Substitutions in a minibinder against a 2'-5' RNA ligase family protein

The target was a 2'-5' RNA ligase family protein from Microbacterium.

Target sequence: MRASTPHAVGHPNTGHVTIRGFSEPDRVDALKQALATWAEGQTPIHLSVEAIDGFPPPFQIVIARLEPTPSLVARYASLTSALDSTDFHRIGELPLDEWVFHLSLIYAGGLDSISWETLCDRSRRVVEPRPKEVITSADFVWYANGTEYIETLPFGAPGQALGVRSVDNP

Starting binder sequence: MPRPSVHLHLRADGESFEELLEEVEEEARELYPGRGIRGVRAVAEDADDPGDDFALIDVLAARRARAR

Binding was never measured; all structures and outcomes here are computed predictions.

The first variant combined H7F, H9N and A12V, in and just beyond the binder's strand. The original residues made backbone hydrogen bonds to target Val141, Asp139 and Gly15, respectively, and His9 also touched target His16 and Thr18. Together the substitutions left the predicted interaction about the same, so the starting design remained the running best. Phe7 reached target Gly21 and Tyr143, Asn9 hydrogen-bonded to Thr18, and Val12 met Leu103, without net benefit.

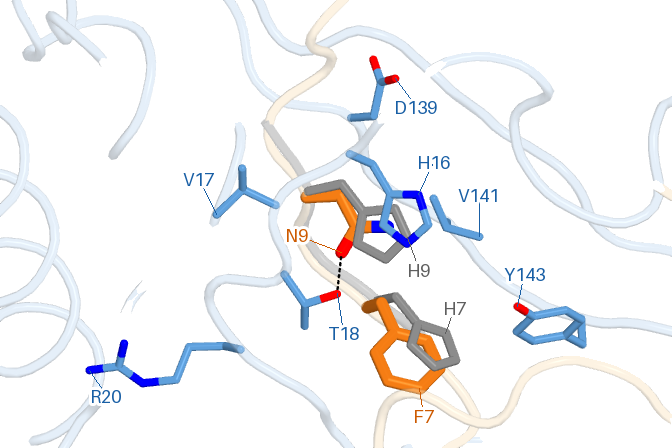
H9N and H7F near target His16, Thr18, Val141 and Tyr143, with old side chains gray, new ones orange and target residues blue. Throughout, dashed lines are the polar contacts of just the one model drawn; the text follows the consensus of the predictions, so the two can differ.

H9M, E27Q and A62G changed the same strand histidine, a first-helix glutamate paired with target Arg125, and a loop alanine against target Trp99. Variant and running best were predicted to bind alike. Met9 touched target His16 and Val141, while Gln27 and Gly62 hydrogen-bonded to the target backbone at Arg122 and Val100, perhaps offsetting the lost salt bridge.

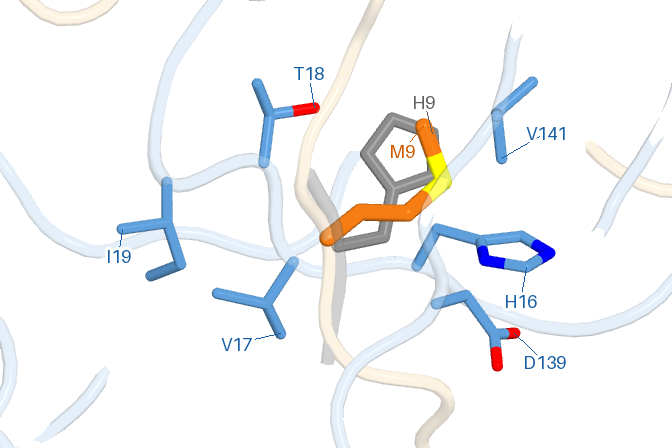
H9M beside target His16, Thr18 and Val141.

A12V was next paired with V40Q, at a second-helix valine whose backbone bonded to target Leu105. Carrying both, the binder was expected to be no different from the running best. Val12 again met target Leu103, and Gln40 added a hydrogen bond to target His16. Such bonds often gain little because they replace bonds to water.

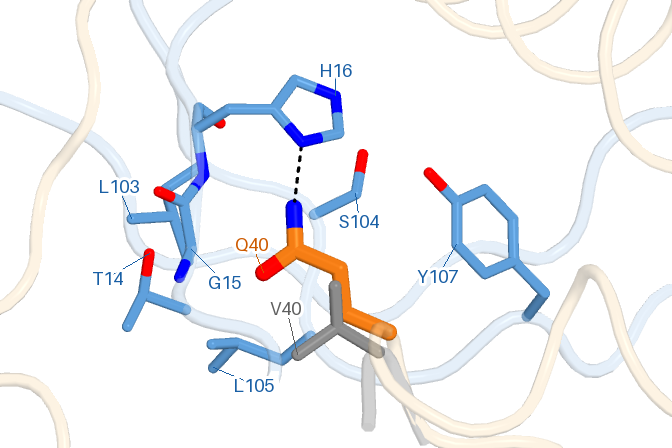
V40Q among target Gly15, His16 and Leu105.

L10V shortened a strand leucine lying against target Val17, Ile19, Ile45, Ile135 and Ala138, while L21W and E25S altered first-helix contacts with target Leu105 and Ile106. Predicted binding stayed flat. Val10 lost Ile19 and Ile45, Trp21 kept Leu105, and Ser25 only grazed Ile106. The strand's preserved backbone bond may have made the smaller side chain tolerable.

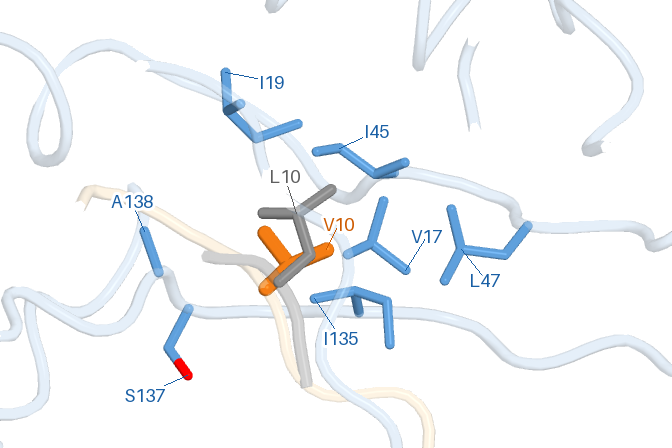
L10V with target Val17, Ile19, Ile45 and Ile135.

S16T and F54D changed a first-helix serine against target Pro131 and a third-helix phenylalanine against target Tyr107. The pair left the modelled interaction essentially alone. Both new residues kept those partners, suggesting that binder position 54 did not require an aromatic ring.

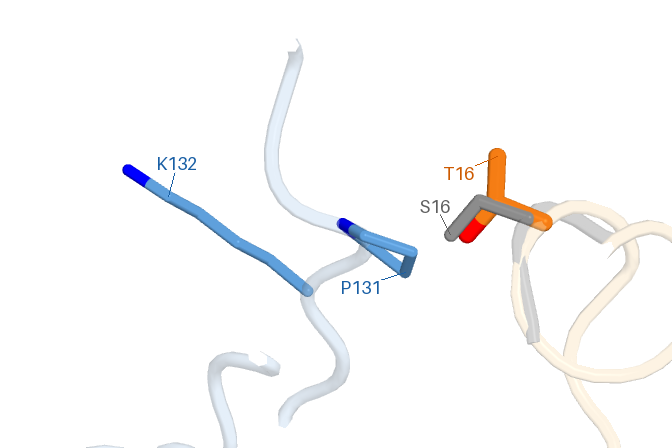
S16T beside target Pro131 and Lys132.

D13S removed a loop charge near target Thr14 and the like-charged Glu133. With it came I57L, at a third-helix contact with target Phe59 and Ile61, and R64E, at a tail contact with target Pro58 and Phe59. The variant matched the running best in predicted binding. Leu57 and Glu64 retained only Phe59, so lost packing may have cancelled any relief of repulsion.

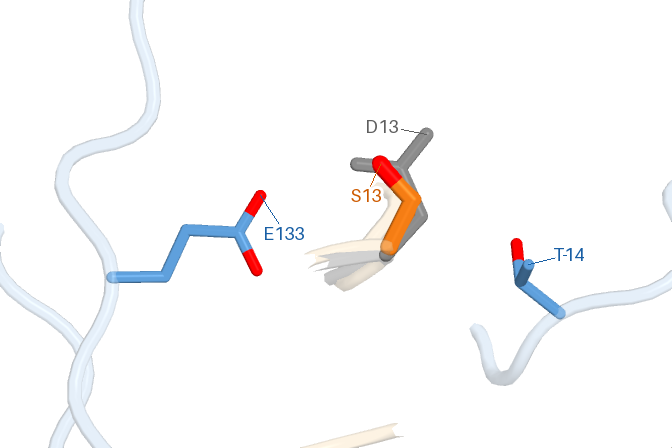
D13S near target Thr14 and Glu133.

R63F and R64D replaced two tail arginines, the first touching target Leu94 and the second Pro58 and Phe59. With these, the binder was predicted to be about as strong as before. Phe63 added target Gly92 and Asp64 kept only Phe59; positive charge here appeared dispensable.

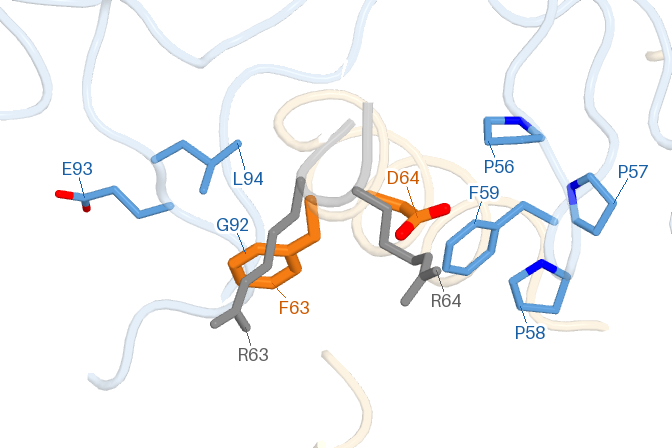
R63F and R64D by target Pro58, Phe59, Gly92 and Leu94.

L31V shortened a first-helix residue against target Thr118 and Leu119, and A62M lengthened the loop residue against target Trp99. Computed binding was level with the running best. Met62 spread across target Phe55, Leu94, Trp99 and Val100, and Val31 met Leu119 and Arg122. Binder Tyr32 lost its hydrogen bond to target Ser115, possibly balancing the extra packing.

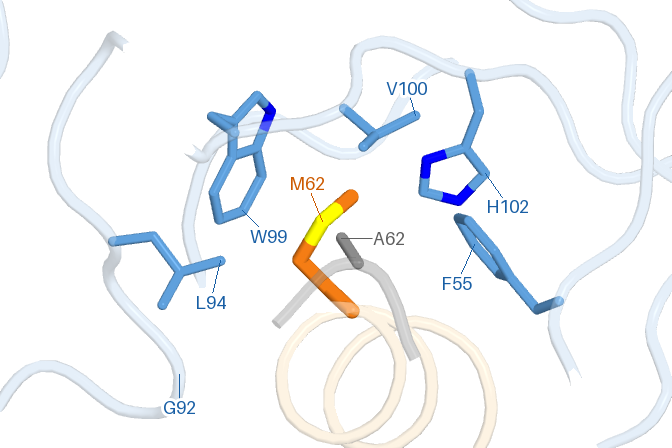
A62M among target Phe55, Leu94, Trp99 and Val100.

G36Q and I37L lay in the loop after the first helix, where the glycine skimmed target residues 107 to 111 and the isoleucine contacted Ile106, Ala108 and Leu111. They made little difference to the predicted interaction. Gln36 found no lasting partner and Leu37 kept only Ile106, suggesting that the other contacts mattered little.

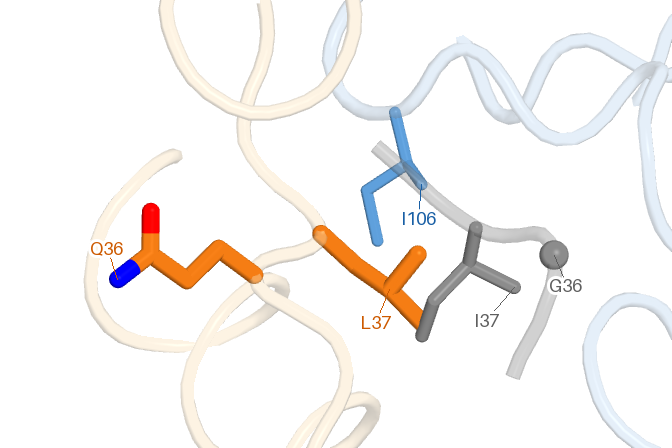
I37L and G36Q near target Ile106, with the old binder laid onto the new pose.

P4T changed a loop proline against target Ile91, and H7Q the strand histidine paired with target Val141. The variant and the running best came out alike in predicted binding. Thr4 met target Gly21 instead, and Gln7 preserved the backbone pairing, which apparently did not depend on histidine.

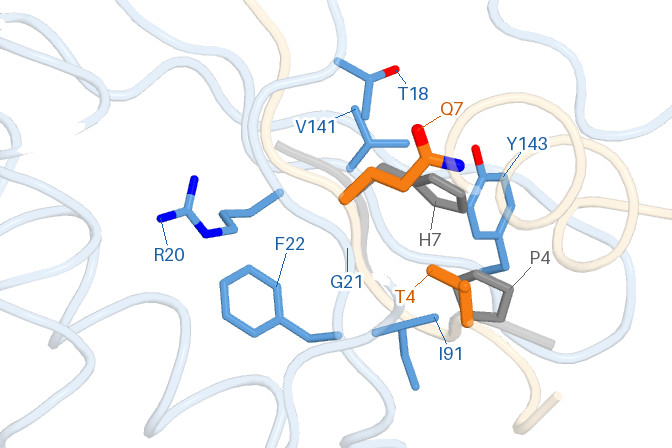
H7Q and P4T with target Gly21, Ile91 and Val141.

E18T altered a first-helix contact with target Thr14, and R38F a loop residue whose backbone bonded to target Tyr107. Carrying these, the binder was expected to be neither stronger nor weaker. Thr18 scarcely reached Thr14, while Phe38 kept the backbone bond and found no new partner for its ring.

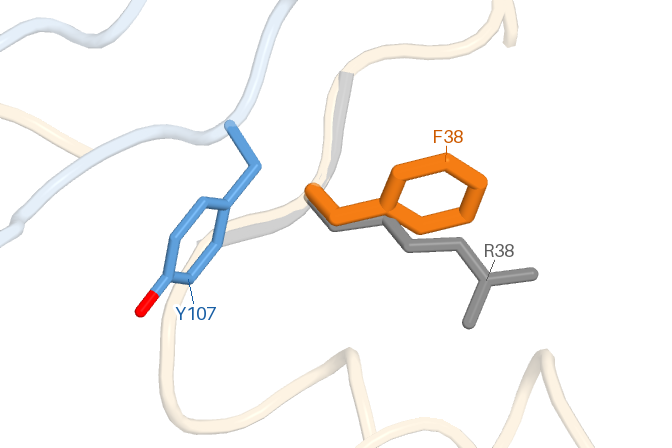
R38F beside target Tyr107.

H7F returned with G39L, at a loop glycine that brushed target Leu105 and Ile106, and F54P, at the helical contact with target Tyr107. Predicted binding held steady. Phe7 again reached target Gly21 and Tyr143, and Pro54 kept Tyr107. Leu39 gained Ile106 as binder Glu25 lost it, perhaps an even exchange.

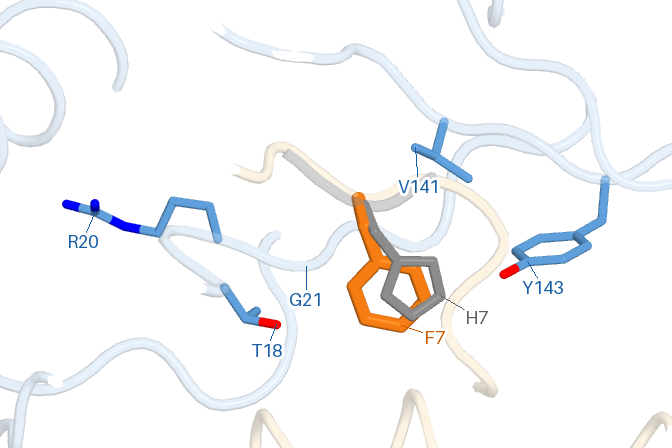
H7F among target Gly21, Val141 and Tyr143.

R38V and G39P changed the loop beside target Ile106 and Tyr107, and A55L a third-helix alanine with no consistent partner. The combination strengthened the predicted interaction and became the running best. Val38 kept the backbone bond, Pro39 rested on Ile106, and Leu55 reached target His11 and Tyr143. Proline may have stiffened the loop while leucine buried more surface, but their contributions were not separated.

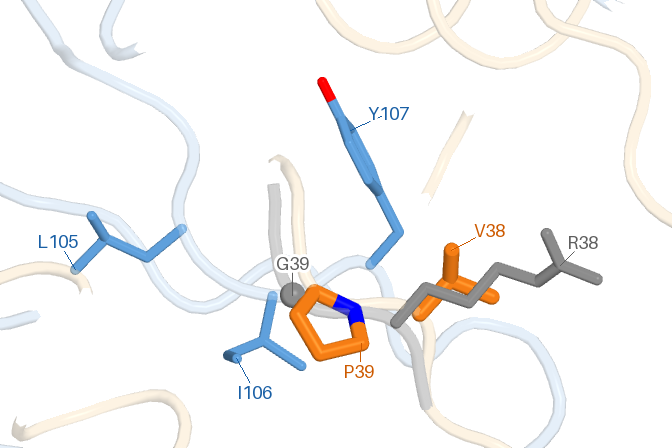
R38V and G39P along target Leu105, Ile106 and Tyr107.

On this new background came A12W, R35W and V40Q. The loop alanine bonded to target Gly15, the loop arginine grazed target Leu111, and the helical valine now lay against target Leu105 and Tyr107. The variant was predicted to bind more weakly than the running best. Trp35 stayed peripheral and Gln40 bonded to target Thr14. Trp12 contacted a broad target patch including Val49 and Pro131, both of which binder Phe17 lost, suggesting that the large ring crowded an existing anchor.

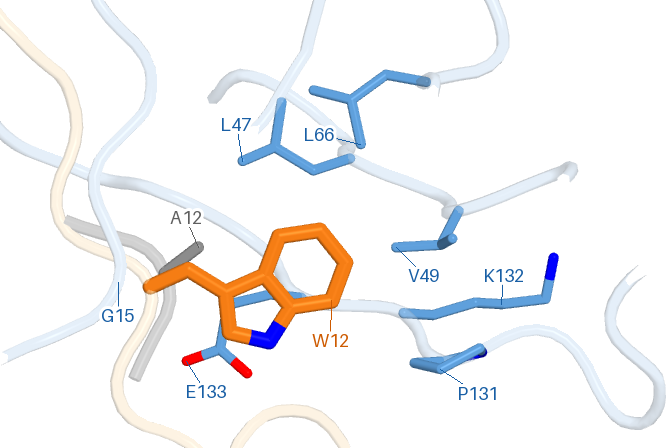
A12W among target Leu47, Val49, Pro131 and Glu133.

G14Y and V38Y replaced loop residues whose backbones bonded to target Glu133 and Tyr107. With both tyrosines, the binder was expected to be weaker than the running best. Both bonds survived, although binder Leu10 lost target Ala138 and binder Phe17 lost target Leu103. The contacts gave no clear cause; since position 38 had earlier tolerated phenylalanine, loss of glycine's backbone freedom was one possibility.

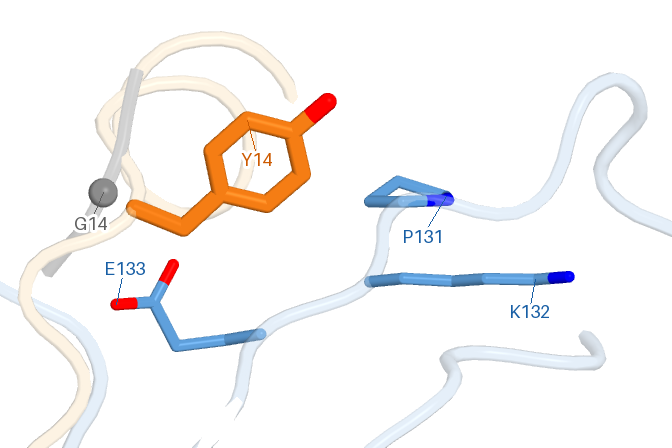
G14Y near target Pro131, Lys132 and Glu133.

V40Q, at the valine against target Leu105 and Tyr107, was then combined with D52E, at a third-helix aspartate just within reach of target Tyr143. Modelled binding was flat against the running best. Gln40 hydrogen-bonded to target His16 and Tyr107, while Glu52 had no stable partner. Binder Val43 and Leu55 lost target His11, possibly offsetting the new bonds.

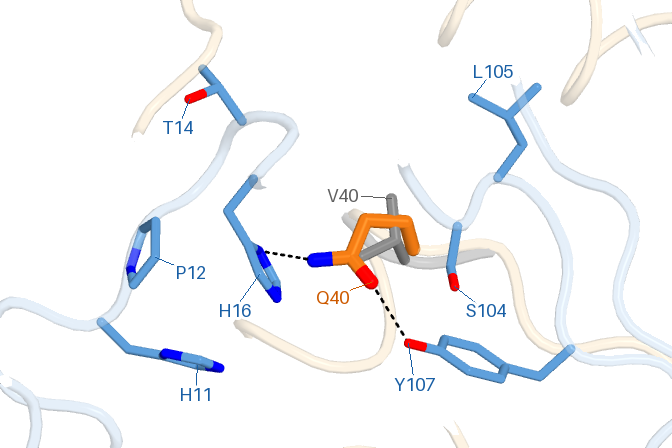
V40Q with target His16, Leu105 and Tyr107.

H7F and H9N were revisited without A12V. His7 made only its backbone bond to target Val141, whereas His9 now touched target Pro12, His16, Asp139 and Val141. The pair strengthened the predicted interaction and was carried forward. Phe7 covered target Thr18, Gly21 and Tyr143, and Asn9 hydrogen-bonded to Thr18. Similar contacts had brought no gain in the first variant, so the benefit probably depended on context, perhaps binder Leu55 sharing Tyr143 or the absence of Val12.

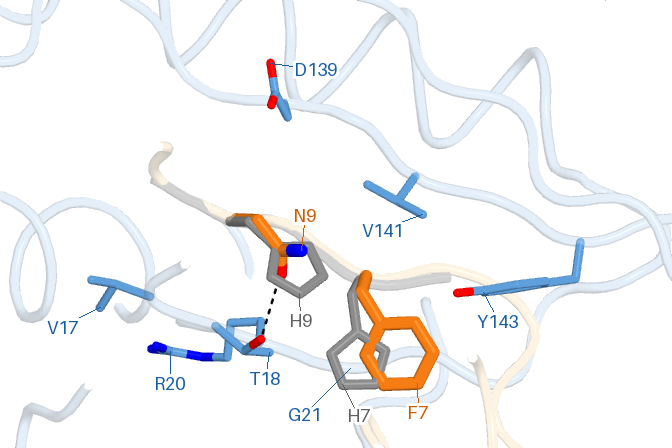
H9N and H7F beside target Thr18, Gly21, Asp139 and Tyr143.

L8N changed a strand leucine lying against target Leu35, Trp38, Leu79 and Ala138. It came with Y32L, at a loop tyrosine touching target Leu111 and bonded to Ser115, and A44L, at a second-helix contact with target His11. The variant was predicted to bind far more weakly than the running best. Asn8 kept its backbone bonds but lay against only target Ile19 and Leu35, Leu32 lacked the hydrogen bond, and Leu44 met target Pro12 and Asn13. Burying a polar amide in a hydrophobic pocket was a likely cost, although no substitution was tested alone.

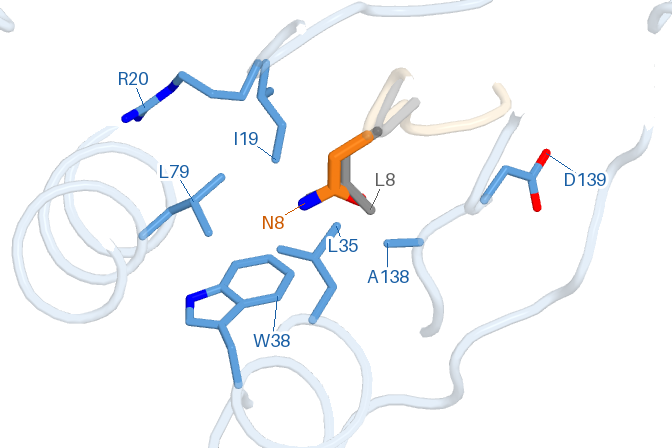
L8N among target Ile19, Leu35, Trp38 and Leu79.

R11P replaced a strand arginine salt-bridged to target Asp139, and D49L a loop aspartate with no regular target contact. Carrying both, the binder was predicted to be stronger and became the running best. Pro11 lay against target Ile135 and Asp139, while Leu49 still had no partner. Proline may have fixed the end of the strand in a suitable shape, though an indirect effect of Leu49 could not be excluded.

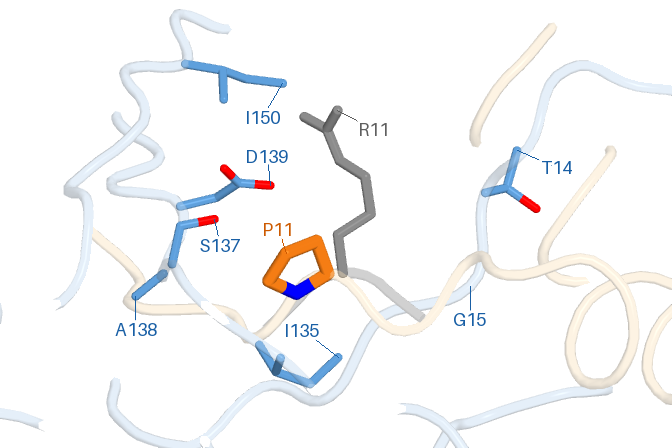
R11P beside target Ile135, Ala138 and Asp139.

This variant was the overall best, carrying H7F, H9N, R11P, R38V, G39P, D49L and A55L. Its predicted binding was far better than that of the starting design, and its interface was modelled with confidence.

Final binder sequence: MPRPSVFLNLPADGESFEELLEEVEEEARELYPGRGIVPVRAVAEDADLPGDDFLLIDVLAARRARAR

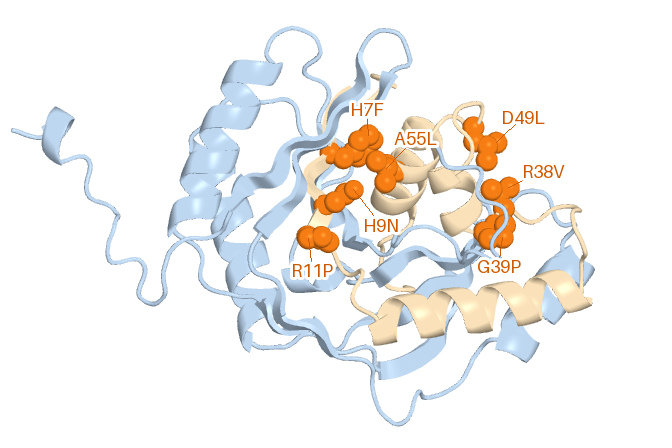
The final complex, with the target pale blue, the binder pale orange and side chains that differ from the start as orange spheres.

The predictions favored a binder whose strand, at positions 5 to 10, paired with the target backbone on both sides, along Val17 to Phe22 and Asp139 to Tyr143. Binder Val6, Leu8 and Leu10 supplied hydrophobic side chains to the target's core. In the improved background, an aromatic ring at binder position 7 together with a small hydrogen-bonding residue at 9 suited the surface around target Thr18 and Tyr143. Prolines at binder positions 11 and 39 and leucine at 55 each belonged to a favored combination.

Beyond the strand, binder Phe17, Leu20, Leu21 and Val24 provided a nonpolar helical face, positions 38 and 40 paired with the target backbone, and binder Asp58 hydrogen-bonded to target Ser104 and Tyr107. The predictions disfavored combinations that put a polar residue at binder position 8, tryptophan at 12 or tyrosine in place of Gly14, and they gave no reward for extra contacts or altered charge in the binder's tail.